Substitutions in a minibinder against a plant invertase/pectin methylesterase inhibitor

The binder covers a mostly helical surface of this inhibitor from Trifolieae, where tyrosines and aliphatic side chains lie beside charged and polar ones. It is 67 residues long and meets the target mainly through its third and fourth helices. All structures here, and all verdicts on whether binding rises, falls or holds, come from computation rather than measurement.

Target sequence: MVSDILQNATNTLNYIQVLVSQTKDLQLQRKLSICAETYIPLVKTVLPQAIDSINQKKYGLAAYSMVYIGKEIDSCNKQFSSSPLGDRTSFLHKLLDIAAAILKQLISG

Starting binder: MSREAARRLRRIVEEALRRGLVSEDQARRFLEALDEGDLDRMKDVALDFPDRDVRRRVHPILVAEAQ

Each variant is made from, and compared with, the reference, meaning the best design so far.

1. Problem: Binder R56, in helix 4, lies against target E72 and forms a salt bridge with it. What does R56G do? Solution: It is predicted to be tolerated, and the reference stays. Glycine only grazes target Y68, and binder R52 loses its hydrogen bond to target T38. The salt bridge seems dispensable, perhaps because water competes for such charges.

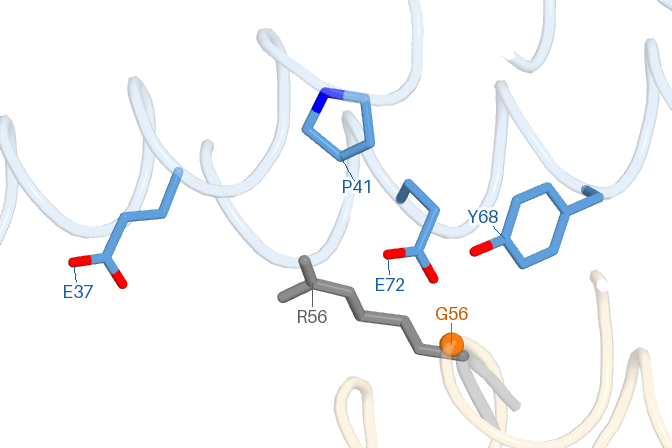
R56G near target Y68 and E72, with the old side chain gray, the new one orange and target residues blue. In every panel, a dashed line is a polar contact in that particular model; the text goes by what most predictions agree on, which may be fewer bonds.

2. Problem: In helix 4, binder R52 hydrogen-bonds to target T38 and touches S75, while binder R55 bonds to target E72, S75 and the K71 backbone. How do R52T and R55Q fare together? Solution: They are predicted to weaken binding greatly and are dropped. Threonine touches only target S75, and glutamine only K71. Shorter, neutral side chains probably cannot sustain the polar network, though this pair cannot show which substitution matters more.

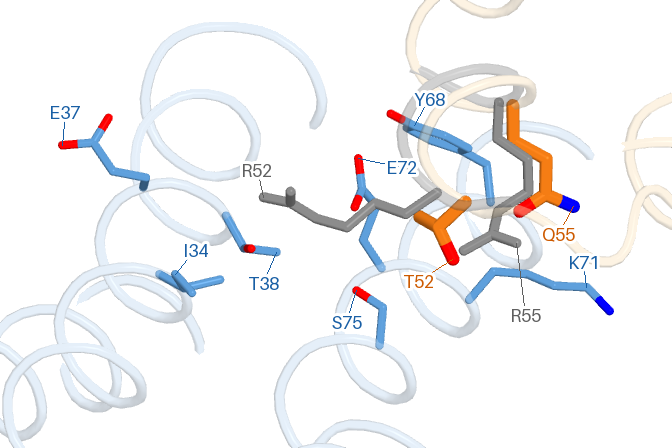
R52T and R55Q near target T38, K71, E72 and S75.

3. Problem: Binder H59, in helix 4, contacts target V46, Y64 and Y68 and hydrogen-bonds to Y64. What follows from H59W? Solution: The calculation rates it harmless, leaving the reference unchanged. Tryptophan keeps only the packing with the tyrosines, but binder D40 and D44 gain hydrogen bonds to target Y64, which may offset the losses.

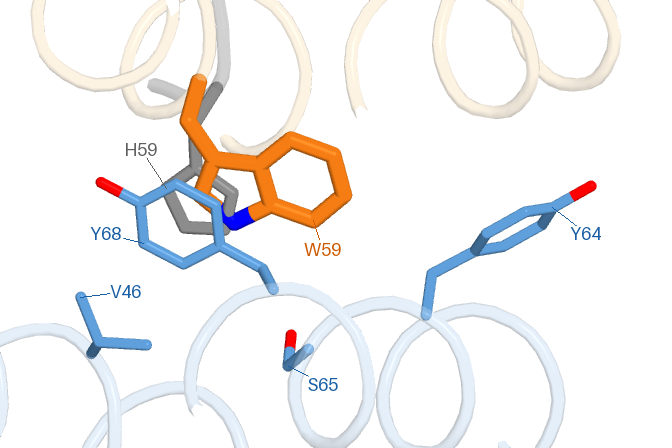
H59W among target V46, Y64 and Y68.

4. Problem: Binder K43, in helix 3, rests against target Y64. What is the effect of K43L? Solution: It is predicted to strengthen binding and gives the new reference. Leucine keeps that contact, and binder D40 and D44 also engage the tyrosine. An uncharged, nonpolar neighbor plausibly suits the ring better, even though salt bridges to target K71 and E72 disappear.

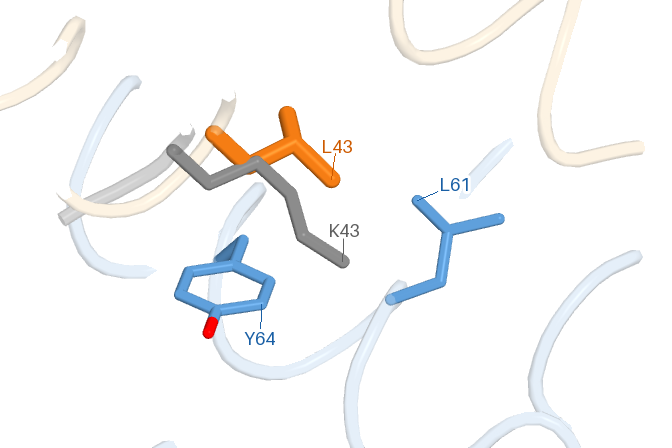
K43L beside target L61 and Y64.

5. Problem: The binder's terminal Q67 touches target L61 and hydrogen-bonds to Q49, S53 and K58. How does Q67D compare? Solution: It is far inferior by the score and is discarded. Aspartate makes a salt bridge with target K58 but sits close to target D52. Repulsion between the acids, along with lost hydrogen bonds, probably outweighs the gain.

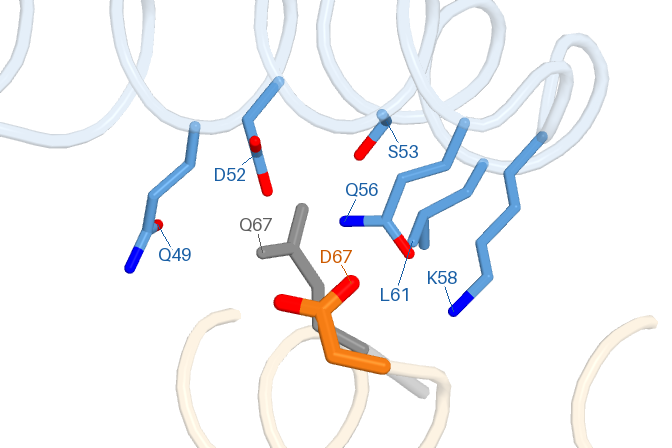
Q67D near target Q49, D52, S53 and K58.

6. Problem: In the current reference, binder H59 contacts only target Y68. What does H59Q bring? Solution: The calculation favors it, and it is carried forward. Glutamine touches both target Y64 and Y68, and binder L43 now reaches target L61, while binder D40 and D44 leave Y64. A slender, flexible side chain may settle more easily against both rings.

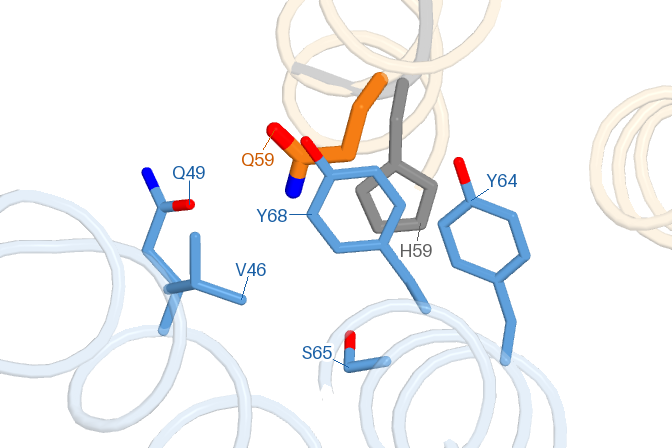
H59Q beside target Y64 and Y68.

7. Problem: In helix 3, binder L43 contacts target L61 and Y64, and binder A46 has no lasting contact. What happens with L43M and A46S? Solution: The pair is predicted to be advantageous and becomes the reference. Methionine keeps both partners, serine brushes target Y64, and binder V63 moves from target Q49 to L61. Closer nonpolar packing around L61 may be responsible, but neither substitution can be credited alone.

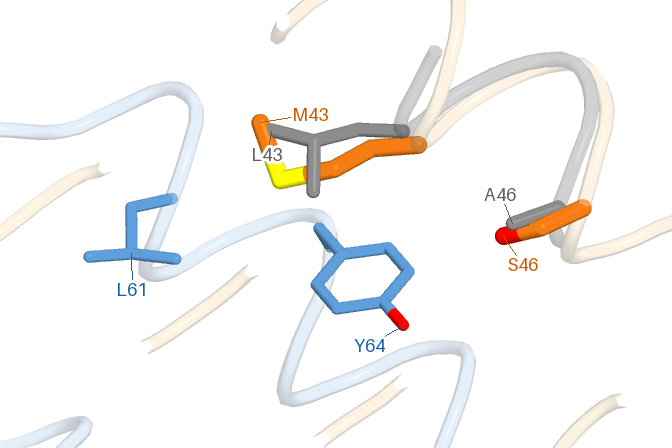
L43M and A46S near target L61 and Y64.

8. Problem: Binder A66, late in helix 4, touches target L61, and its backbone hydrogen-bonds to target K58. Does A66S matter? Solution: It is predicted to be harmless, and the reference keeps alanine. Serine retains the L61 contact without the hydrogen bond, suggesting that either small side chain fits this edge.

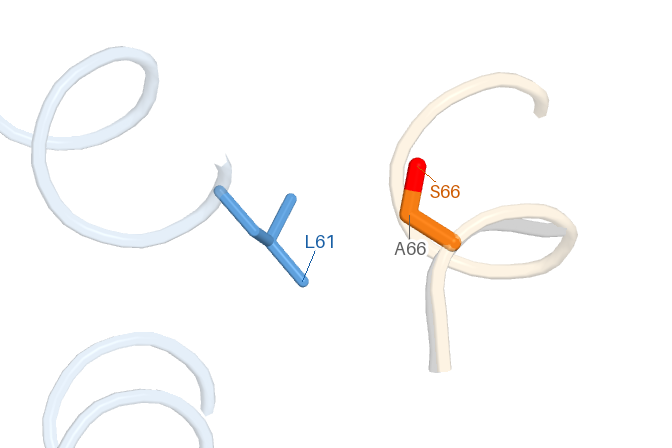
A66S next to target L61.

9. Problem: Binder R55 now just lies against target K71. How does R55L fare? Solution: It is predicted to weaken binding and is set aside. Leucine contacts target Y68 instead, binder M43 loses target L61, and binder R52 loses its bonds to target T38 and E72. Despite new polar contacts elsewhere, arginine's length and charge seem better suited to this spot.

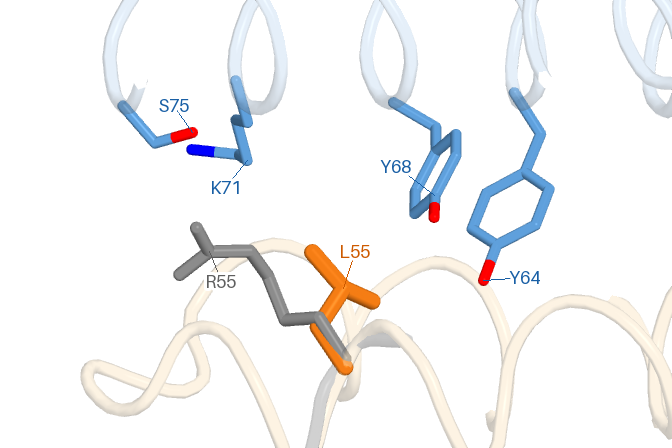
R55L near target Y68, K71 and S75.

10. Problem: Binder R55 and R56 rest against target K71 and E72, respectively. What comes of R55W with R56L? Solution: The calculation strongly disfavors the pair, and the reference stands. The complex cannot be modelled reliably, so the new contacts are unknown. Since R56 was dispensable earlier, tryptophan is the likelier cause, although it is not tested alone.

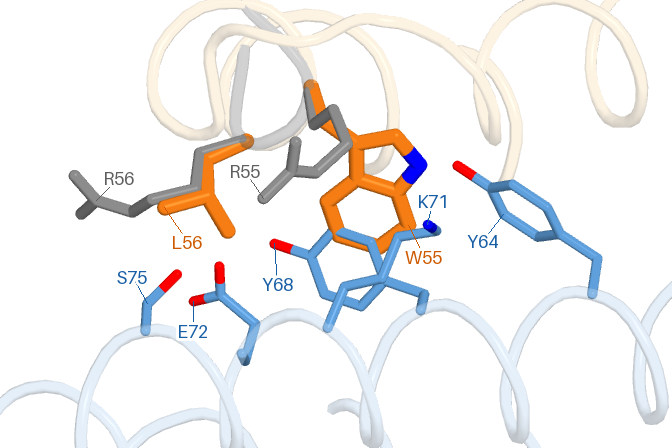
R55W and R56L overlaid on the reference pose, near target K71 and E72.

11. Problem: Binder L47, in helix 3, nestles among target Y64, V67 and Y68, with its backbone hydrogen-bonded to target K71. What does L47M do? Solution: It is predicted to be severely damaging and is not kept. No trustworthy arrangement of the complex emerges. Methionine is also nonpolar, so the site may depend on leucine's branched shape.

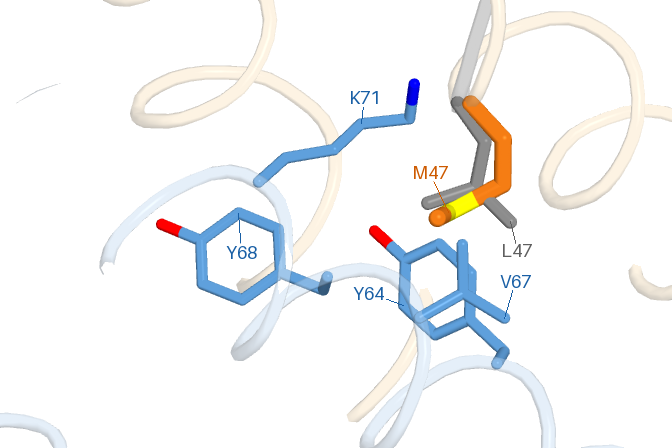
L47M overlaid on the reference pose, among target Y64, V67, Y68 and K71.

12. Problem: With binder L47 in that same cluster of target Y64, V67 and Y68, how does L47F compare? Solution: It is far inferior by the score, so leucine stays. Again the binder's placement is uncertain. A rigid ring may be too large or flat for the space leucine fills.

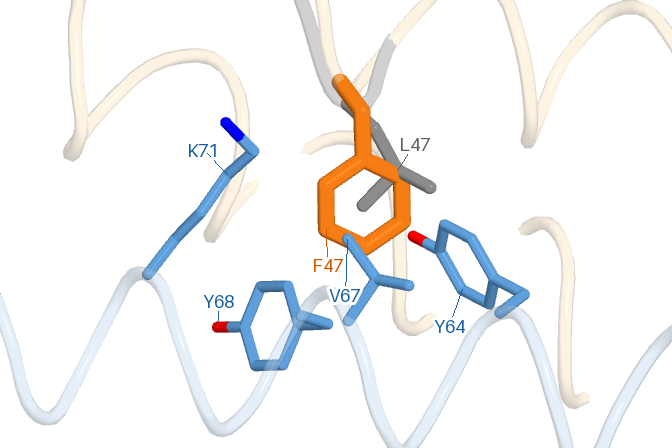
L47F overlaid on the reference pose, among target Y64, V67, Y68 and K71.

13. Problem: Binder R52 hydrogen-bonds to target T38 and forms a salt bridge with E72. What is the result of R52V? Solution: The substitution is predicted to be tolerated, with no change of reference. Valine touches target S75, while binder R56 takes over both bonds, apparently covering for its neighbor. This hints that R55Q was the costlier part of variant 2.

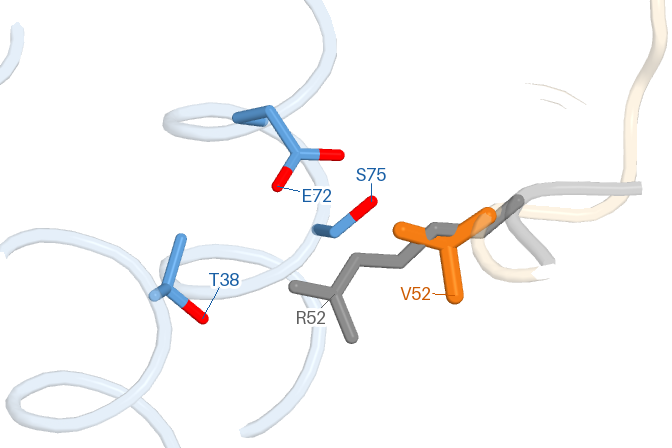
R52V near target T38, E72 and S75.

14. Problem: Binder Q59 lies against target Y64 and Y68. What does Q59I change? Solution: It is predicted to be very harmful and is rejected. Isoleucine keeps only Y68, the binder sits differently, and binder M43 and V63 both lose target L61. Since the larger tryptophan was tolerated earlier, branching next to the backbone is a likelier problem than size.

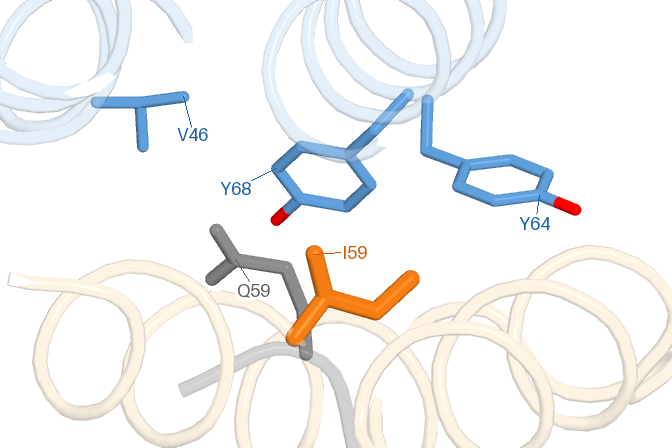
Q59I among target V46, Y64 and Y68.

15. Problem: Binder M43 spans target L61 and Y64. How does M43F fare? Solution: The calculation strongly disfavors it, and methionine remains. Phenylalanine touches the same residues, so the contacts do not explain the result. A stiff ring may fit less comfortably than an aliphatic chain.

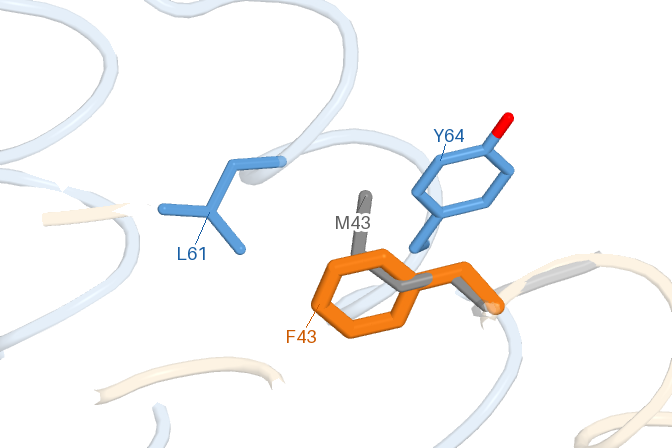
M43F beside target L61 and Y64.

16. Problem: Binder R52 bonds to target T38 and E72, and binder Q59 touches target Y64 and Y68. What do R52Q and Q59R do together? Solution: They are predicted to be tolerated, and the reference holds. Glutamine hydrogen-bonds to target E72. Arginine keeps both tyrosines, reaches target V46 and hydrogen-bonds to Q49 and S65. The binder's backbone bonds to target K58 and K71 vanish, so gains and losses may cancel.

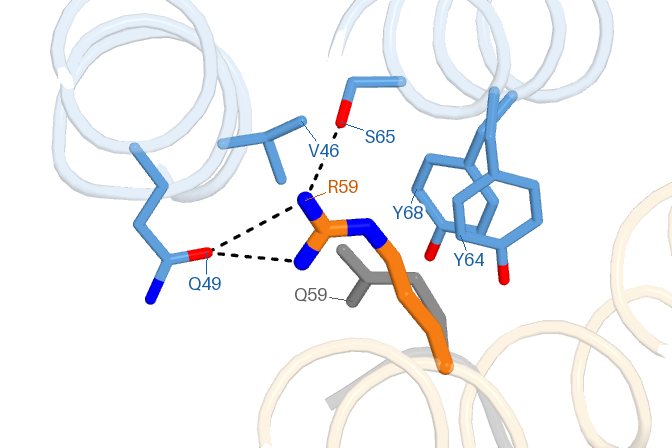
Q59R near target V46, Q49, Y64, S65 and Y68.

17. Problem: Binder L47 sits among target Y64, V67 and Y68, and binder R55 against target K71. What follows from L47F with R55N? Solution: The pair is predicted to weaken binding greatly and is not adopted. Phenylalanine contacts target Y64, V67 and K71 but misses Y68, which asparagine only skims. L47F alone was already strongly disfavored and could account for the result.

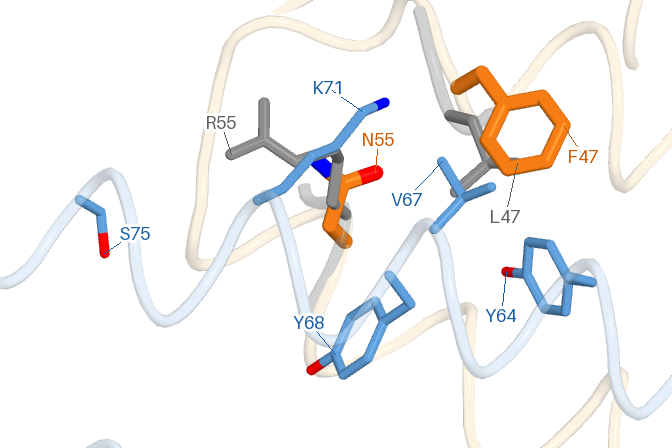
L47F and R55N near target Y64, V67, Y68 and K71.

The best design overall is variant 7, which differs from the start by K43M, A46S and H59Q. It is far superior to the start by the score, and its interface is predicted with confidence.

Final binder: MSREAARRLRRIVEEALRRGLVSEDQARRFLEALDEGDLDRMMDVSLDFPDRDVRRRVQPILVAEAQ

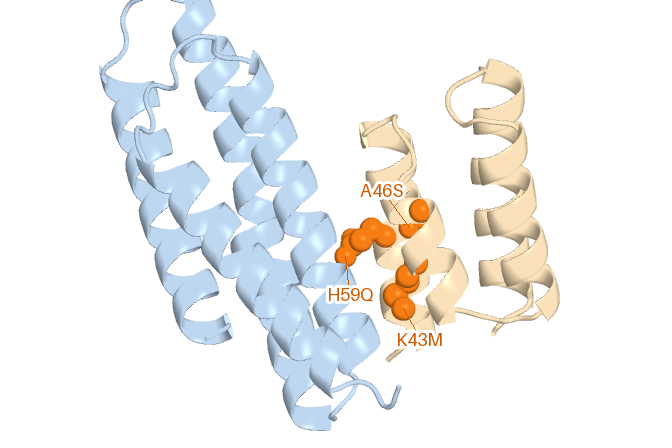
The final complex, with the target pale blue, the binder pale orange and side chains that differ from the start as orange spheres.

The predictions favor a binder that closely fits the nonpolar patch of target L61, Y64, V67 and Y68. They prefer leucine at binder position 47, leucine or methionine at 43 (the latter tested with S46), and glutamine at 59, where arginine is also accepted alongside R52Q. Binder V63 and a small residue at 66 complete the cover over target L61. Beside target K71, binder position 55 does best with arginine, whereas the arginines at 52 and 56, near target T38 and E72, can each be replaced. The calculations advise against phenylalanine at binder 43 or 47, methionine at 47, leucine at 55, isoleucine at 59, and aspartate at 67, close to target D52.